# Reading a minibinder's interface with a restriction endonuclease domain

The target is a restriction endonuclease domain-containing protein from Actinomycetes: MSITSPSSTLHDTAVRQIARSMFSFANGEVYPGLINPTWGTYTNVAGEQNMPVHHRWEGTLWPDIVMVDTERANSPRLIVEVETEETINETTLDRVWKLDMDECPIFYLFVPAGTATKAAELLLKFRGMCKIPRALYTYEFDDLYNVVVTPV

The starting design is a 70-residue minibinder: MKIDYKKMYKDFELLKSFKEKGLKVKIYRNPKTGAVWALLINEKKGFLGLSFPTKDIEDALEAIKALLEN

Backbone model:
């Protein structure tokens, strides 16, 4: 979830760049996915929430990036969360990551460089879906504020 | 502008490579972390990278099969 601040602005910049560079973002447009041509990619950043995910018990989720099947009632196929150092904690695991994984078969997590071990340890605490495909990346900004990502 | 998976995963150990339903599938291990990754690759459109909690290549293969069936 995004909140407007200097850190939140960098978070939203990372979200947009990651969506465009890795998930073929077309904000609000259907983008034929790598696997199925009916999948579309959307971002949910501060002031512009484009695609909700409905959780069975907890209401509406707004993942930073979501890829949906537009021909199957926007069923979520892949969710991405981009975190800051401050949001890598048990509360985020319990209130964000676990809920995303309840409703979507693929979960991507991007965390600041240097925080991968902390994030990986938190993900290991989630026991309910041991075989769910995940992707853990670190990100950092270069001197031109372009995001550089590294798989863990 | 698509990220080049060959550059991103250049230091990973390639464990398996095959094709399935028009996609190139490559299974890697990150030697620094031991994580197993499966990449679903369309050479013209990009790739999706998935990692797995159990580090078992058979779990990765099963998950890829399930994903491609949907």
């Amino acid at each position: 979830m995004s909140i407007t601040s200097p850190s939140s602005t960098l978070h939203d910049t990372a979200v947009r760049q990651i969506a465009r560079s890795m998930f073929s973002f077309a904000n609000g447009e259907v983008y034929p996915g790598l696997i199925n041509p009916t999948w579309g990619t959307y971002t949910n950043v501060a002031g512009e929430q484009n695609m909700p995910v409905h959780h069975r018990w907890e209401g509406t989720l707004w993942p930073d990036i979501v890829m949906v099947d537009t021909e199957r009632a926007n069923s979520p196929r892949l969710i991405v969360e981009v975190e800051t150092e401050e949001t890598i904690n048990e509360t985020t695991l319990d209130r964000v990551w676990k809920l995303d994984m309840d409703e979507c078969p693929i979960f991507y997590l991007f965390v600041p460089a240097g925080t991968a071990t902390k994030a990986a340890e938190l993900l290991l605490k989630f026991r309910g879906m041991c075989k769910i495909p995940r992707a853990l990346y670190t990100y950092e900004f270069d001197d031109l504020y372009n995001v550089v990502v590294t798989p863990v | 502008m698509k990220i080049d998976y060959k550059k991103m995963y250049k230091d990973f150990e390639l464990l398996k490579s095959f094709k399935e339903k028009g996609l190139k599938v490559k299974i890697y291990r990150n030697p620094k972390t031991g994580a197993v990754w499966a990449l679903l690759i369309n050479e013209k459109k990009g790739f999706l990278g998935l990692s797995f909690p159990t580090k078992d290549i058979e779990d990765a293969l099963e998950a890829i099969k399930a994903l491609l069936e949907n």

The site centres on target strands carrying Ile106, Tyr108, Arg134 through Tyr137, and Pro151. Around them lie the target's helical Ser21 and Met22 and loop residues including Leu34, Ile35, Pro133 and Val152.

All structures and binding effects here are computed, and only experiments could confirm them. Each mutant is made from the best design so far, called the parent, and compared with it.

## Around target Ile35 and Ile106

Does p.Leu23Val, in the binder's second strand, favour binding or disfavour it? Neither, it seems: the prediction is about the same, and the parent stays.

Binder Leu23 rests against target Ile35, whereas valine, one carbon shorter, finds no lasting partner. Elsewhere, binder Thr33 gains a hydrogen bond to the backbone of target Val152. The leucine contact may be dispensable, or the new bond may offset its loss.

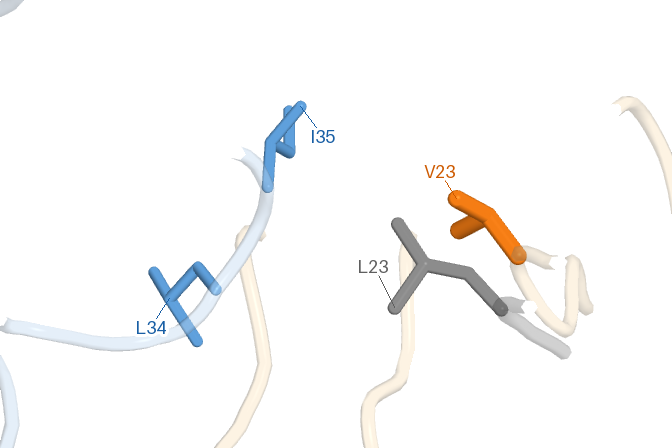
The p.Leu23Val site, with the old side chain in gray, the new one in orange, and target Leu34 and Ile35 in blue. Throughout, dashed lines are the polar contacts of just the one model drawn; the text counts only contacts that most of the models share.

Does p.Leu67Ser, in the binder's second helix, weaken or strengthen binding? It greatly weakens predicted binding, so leucine is kept.

Binder Leu67 makes a hydrophobic contact with target Ile106. With serine, the binder cannot be placed reliably on the target, leaving no new contacts to inspect. A small polar side chain probably fails to cover that nonpolar surface, and it may also support the helix less well.

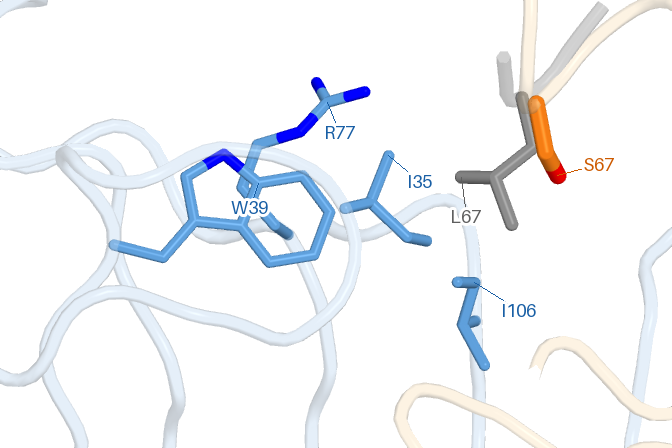
The p.Leu67Ser mutant overlaid on the parent's pose, beside target Ile35, Trp39, Arg77 and Ile106.

## The binder's fourth strand and the adjoining loop

Can you tell whether p.Leu50Pro, in the binder's fourth strand, loses or gains affinity relative to the parent? It loses a great deal of predicted affinity and is set aside.

Binder Leu50 lies against target Tyr108 and Pro133, while the mutant's binding position is uncertain. Proline lacks an amide hydrogen and restricts the backbone, so it could distort the strand as well as remove leucine's packing.

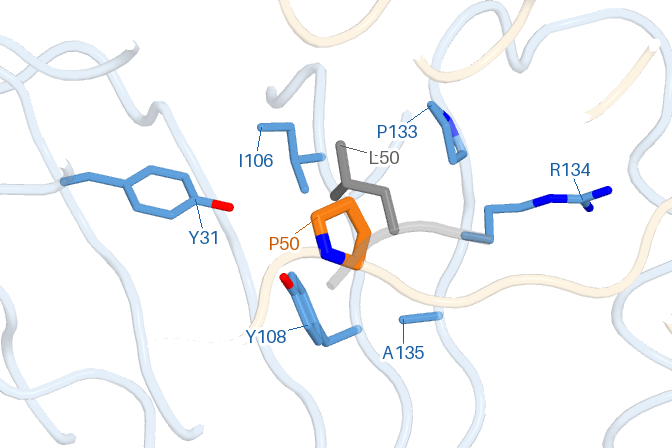
A view of p.Leu50Pro with target Tyr31, Ile106, Tyr108 and Pro133 through Ala135.

Does p.Lys45Val, earlier in that strand, gain or lose affinity for the target? It gains predicted affinity, and this mutant becomes the parent.

Binder Lys45 only grazes target Ser24 and Tyr31 through Leu34, and valine makes no consistent contact. Binder Pro53 also loses its packing against target Arg134, and binder Glu62 its salt bridge to target Lys131. These contacts do not explain the gain. One possibility is that valine, whose branched side chain suits strands, steadies the binder's own structure.

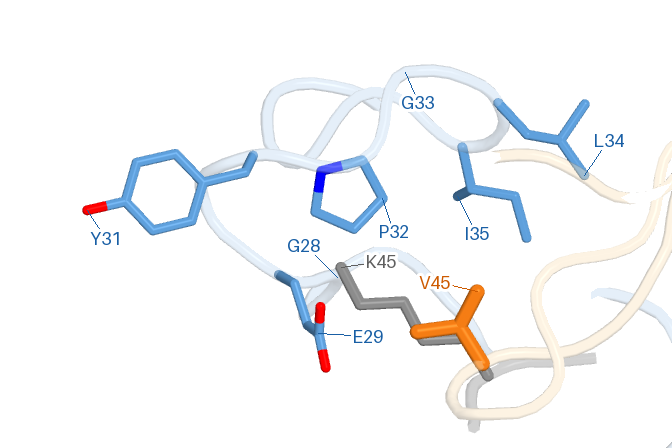
The p.Lys45Val site beside target Gly28, Glu29 and Tyr31 through Ile35.

Following p.Gly49Pro, also in the fourth strand, how does the binder compare with its parent? It is predicted to bind worse, so glycine stays.

The backbone hydrogen bond from this position to target Tyr108 survives, but other contacts shift. Binder Asn42 and Phe47 reach target Tyr31, and binder Asn30 settles against target Val152. Meanwhile, binder Ile3, Met8 and Leu48 lose their packing with target Ser21, Tyr137 and Tyr108, respectively. Accommodating a ring in place of glycine may force a poorer overall fit.

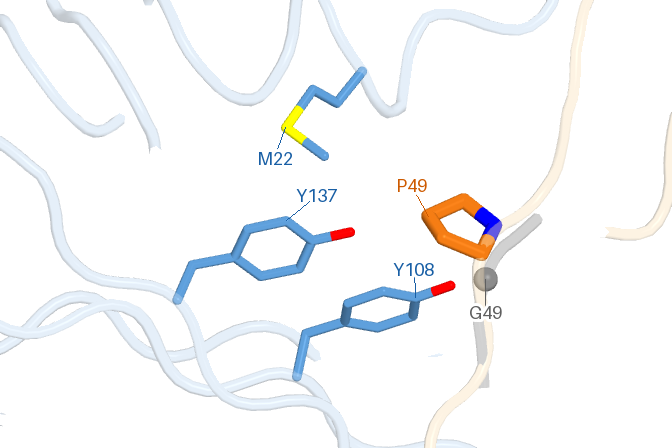
A close-up of p.Gly49Pro with target Met22, Tyr108 and Tyr137.

If p.Pro53His were made in the loop after this strand, would the binder lose grip? No, its modelled grip stays about the same, and the parent is retained.

Binder Pro53 only brushes target Cys130 and Lys131, while histidine reaches target Leu124 and packs there. A new contact at the margin of an interface need not bring a net benefit.

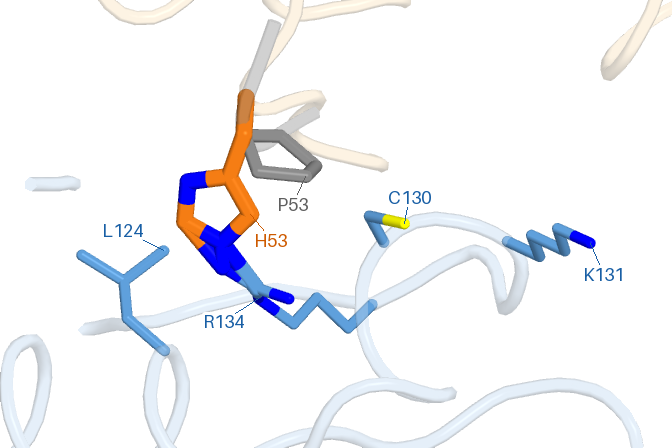
The p.Pro53His site with target Leu124, Cys130, Lys131 and Arg134.

Does p.Gly49Met, back in the fourth strand, favour binding or disfavour it? It strongly disfavours predicted binding and is dropped.

Again the backbone bond to target Tyr108 persists. Binder Pro53 even gains packing against target Arg134, and binder Ala63 against target Lys131, so the contacts leave the loss unexplained. Since flexible methionine and rigid proline both do harm, this position may need glycine's small size or its backbone freedom.

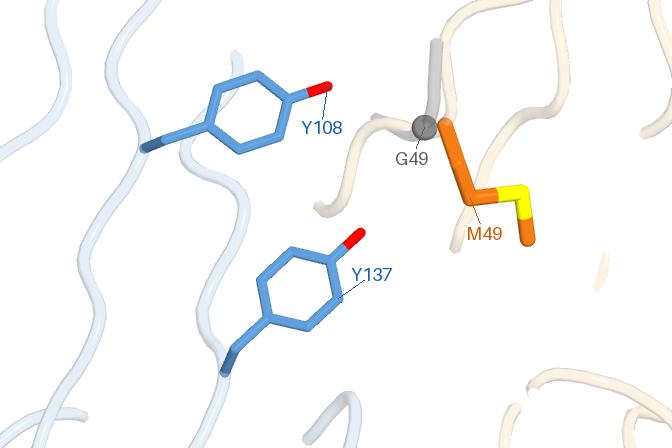
A view of p.Gly49Met beside target Tyr108 and Tyr137.

Does p.Leu50Tyr, at the next binder position, weaken or strengthen binding? Computed binding weakens sharply, and Leu50 remains.

In this parent, the leucine nestles against target Ile106 and Pro133. The tyrosine mutant yields no dependable arrangement of the complex, perhaps because its broad ring and polar hydroxyl fit poorly there. Together with the proline result, this suggests a need for a moderately sized hydrophobic residue that suits a strand.

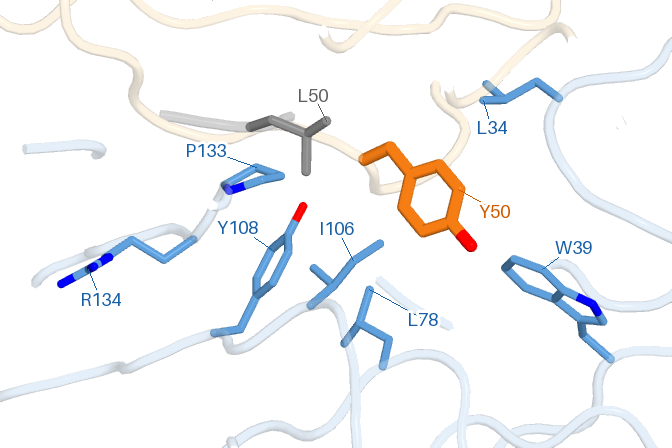
The p.Leu50Tyr mutant overlaid on the parent's pose, among target residues including Ile106, Tyr108 and Pro133.

## Around the target's C-terminal residues

Would you expect p.Asn30Asp, in the binder's second strand, to lose or gain affinity? It loses heavily in the prediction, so asparagine is kept.

Binder Asn30 hydrogen-bonds to the backbone of target Val152, whereas the mutant has no trustworthy placement. Aspartate has nearly the same shape, but it replaces an amide that can donate hydrogen bonds with a charged group that normally only accepts them. Losing that donor, or bringing negative charge near the end of the target chain, could account for the result.

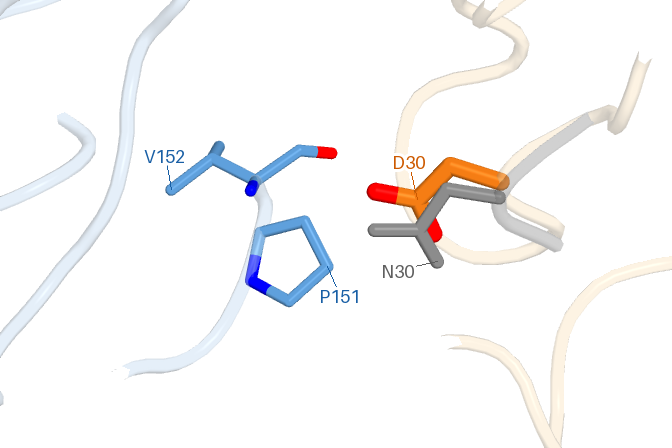
The p.Asn30Asp mutant overlaid on the parent's pose, with target Pro151 and Val152.

Does p.Tyr9Val, in the binder's first helix, gain or lose affinity? Predicted affinity falls a long way, and the parent stays.

Binder Tyr9 both hydrogen-bonds to target Tyr137 and leans on target Pro151. Valine maintains neither interaction, presumably because it lacks the reach, ring and hydroxyl. New packing between binder Leu50 and target Arg134 appears insufficient to compensate.

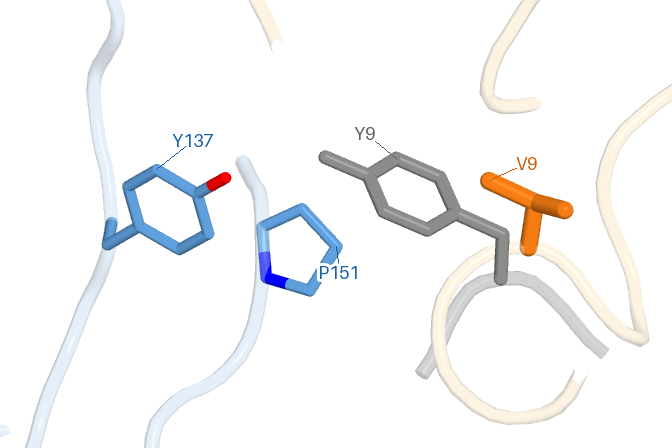
A close-up of p.Tyr9Val with target Tyr137 and Pro151.

Following p.Ala35Val, in the binder's third strand, how does binding compare with the parent's? It is predicted to be better, and the mutation is carried forward alongside Val45.

Both alanine and valine make only glancing contact with target Val152. The differences lie elsewhere: binder Met8 gains packing against target Val149, while binder Thr33 loses its packing against target Val152. Valine may stabilise the strand or adjust the binder's internal packing, though the contacts alone do not settle the cause.

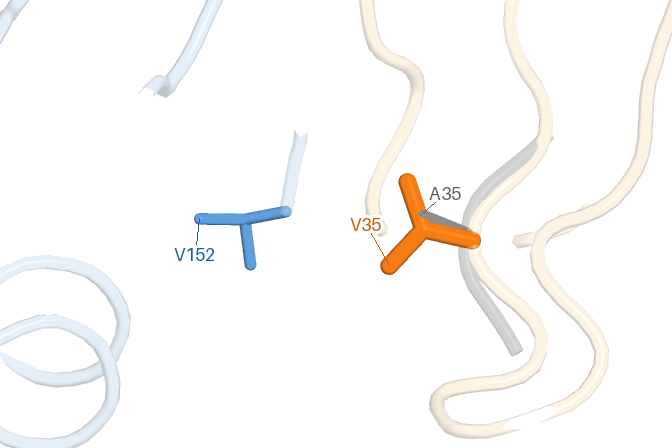
The p.Ala35Val site beside target Val152.

## Along target Tyr108 and Arg134 through Tyr137

If p.Gly49Pro were made in the fourth strand of this Val35 parent, would the binder lose grip? Yes, its modelled grip loosens greatly, so Gly49 is retained.

Proline keeps the backbone bond to target Tyr108 and adds packing against that residue and target Tyr137. Binder Thr33 and Val35 also close onto target Val152. However, binder Met8, Leu40 and Leu48 lose their packing with target Val149, Ile35 and Leu78, respectively. As before, replacing glycine seems to compromise the wider fit, even when the replacement itself touches more of the target.

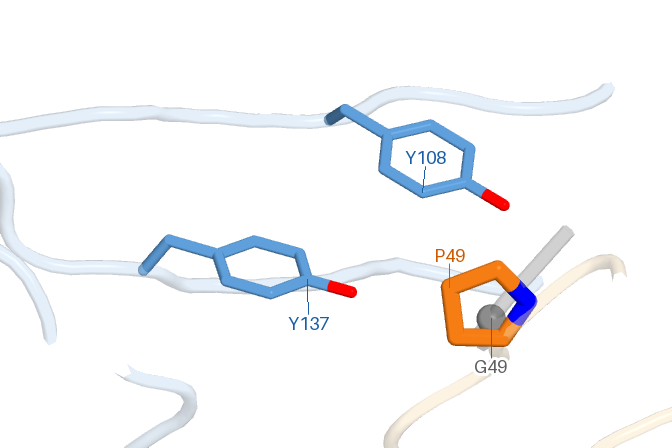
A view of p.Gly49Pro with target Tyr108 and Tyr137.

Does p.Ser51Asp, further along the fourth strand, favour binding or disfavour it? It favours predicted binding, and this mutant becomes the parent.

Binder Ser51 pairs backbone to backbone with target Arg134 and also hydrogen-bonds to the main chain of target Arg134 and Leu136. Aspartate keeps the pairing and the Leu136 bond, while adding a salt bridge to target Arg134 and packing against target Ala135. Placing a negative charge beside the arginine plausibly outweighs the lost contact between binder Leu48 and target Leu78.

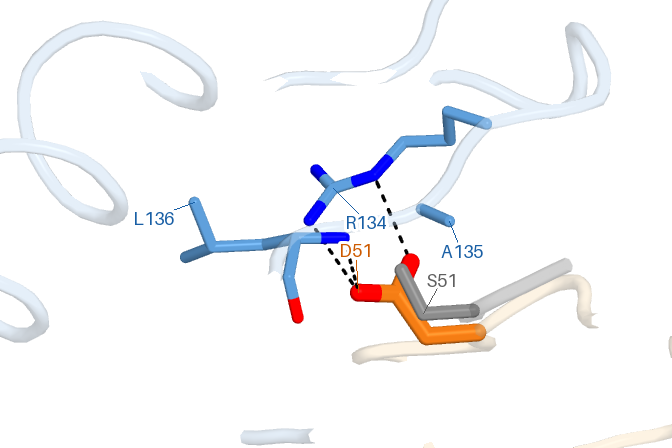
The p.Ser51Asp site with target Arg134, Ala135 and Leu136.

Does p.Trp37Met, in the binder's third strand, weaken or strengthen binding? It severely weakens computed binding, so tryptophan stays.

Binder Trp37 spans target Ala135, Leu136, Tyr137, Pro151 and Val152, and hydrogen-bonds to the Val152 backbone. Methionine holds none of these steadily. Binder Asp51 also loses its salt bridge and its bond to target Leu136, and binder Met8 slips off target Tyr137. New packing of binder Leu23 and Leu48 against target Ile35, and binder Phe47 against target Met22, does not rescue the mutant. The broad indole ring probably anchors the surrounding interface.

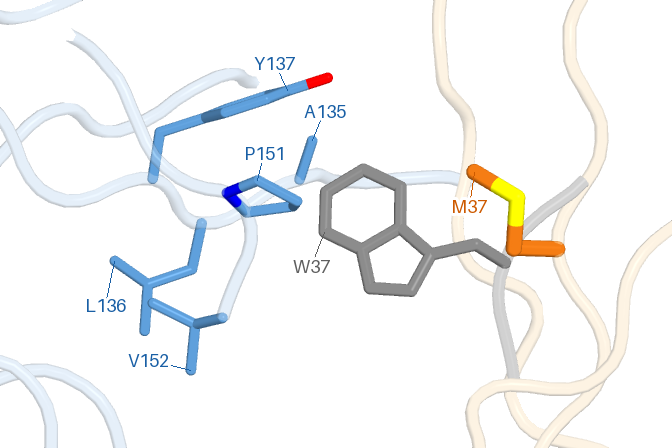
A close-up of p.Trp37Met with target Ala135 through Tyr137, Pro151 and Val152.

Can you tell whether p.Asp51Glu, in the fourth strand, loses or gains affinity relative to the parent? It loses predicted affinity, and Asp51 is kept.

Glutamate preserves the backbone pairing with target Arg134 and the bond to target Leu136, and it packs along that whole stretch. Yet the salt bridge disappears. The charge is unchanged, so the extra methylene likely carries the carboxylate out of a good position for meeting the arginine.

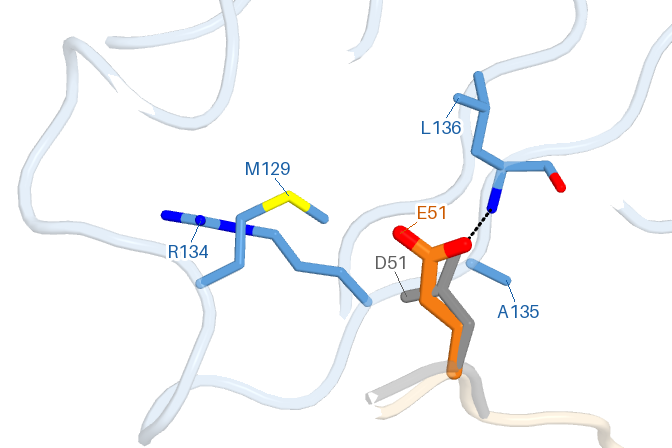
The p.Asp51Glu site beside target Met129, Arg134, Ala135 and Leu136.

## Beside target Tyr31 and Leu34

Does p.Asn42Ile, in the binder's third strand, gain or lose affinity? Neither: predicted affinity is essentially unchanged, and the parent stays.

Binder Asn42 skims target Leu34, whereas isoleucine rests against target Tyr31. A hydrophobic side chain is a reasonable partner for that aromatic ring, but this peripheral contact seems to add little.

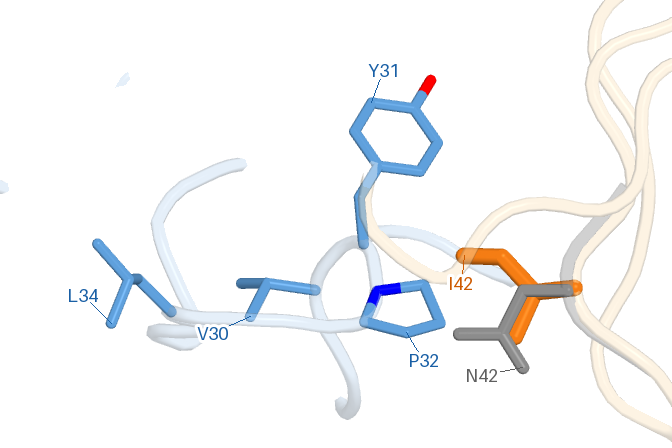
A view of p.Asn42Ile with target Val30, Tyr31, Pro32 and Leu34.

## The interface as a whole

The best design carries p.Ala35Val, p.Lys45Val and p.Ser51Asp: MKIDYKKMYKDFELLKSFKEKGLKVKIYRNPKTGVVWALLINEKVGFLGLDFPTKDIEDALEAIKALLEN

It is predicted to bind far better than the starting design, and its interface is modelled with confidence.

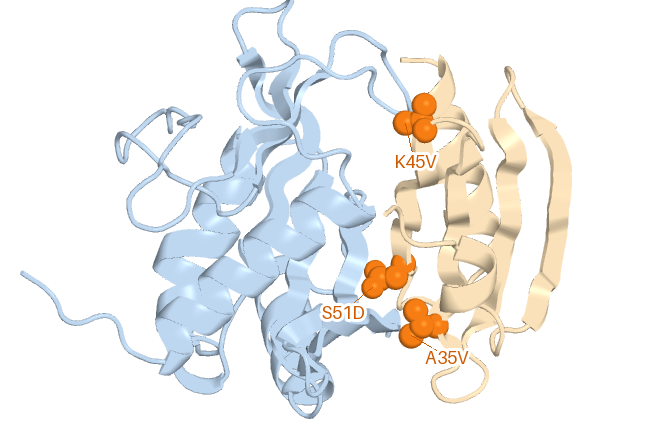
The final complex, with the target in pale blue, the binder in pale orange, and side chains that differ from the start as orange spheres.

The predictions favour aromatic anchors around target Tyr137 and Pro151, where binder Trp37 and Tyr9 each combine packing with hydrogen bonding. Along the binder's fourth strand, they favour glycine at 49 beside target Tyr108, leucine at 50 against target Pro133, and the short acidic side chain of Asp51 for target Arg134.

Valine is preferred at binder positions 35 and 45, possibly as structural support. Binder Asn30 and Leu67 also look worth preserving, although neither is among the final design's steady contacts. Binder positions 23, 42 and 53 tolerate the replacements tried without benefiting.

The predictions argue against shrinking the aromatic anchors, adding a side chain at 49, placing proline or tyrosine at 50, introducing aspartate at 30 or serine at 67, and lengthening the acid at 51. On this surface, they favour precise size and geometry over simply adding contacts.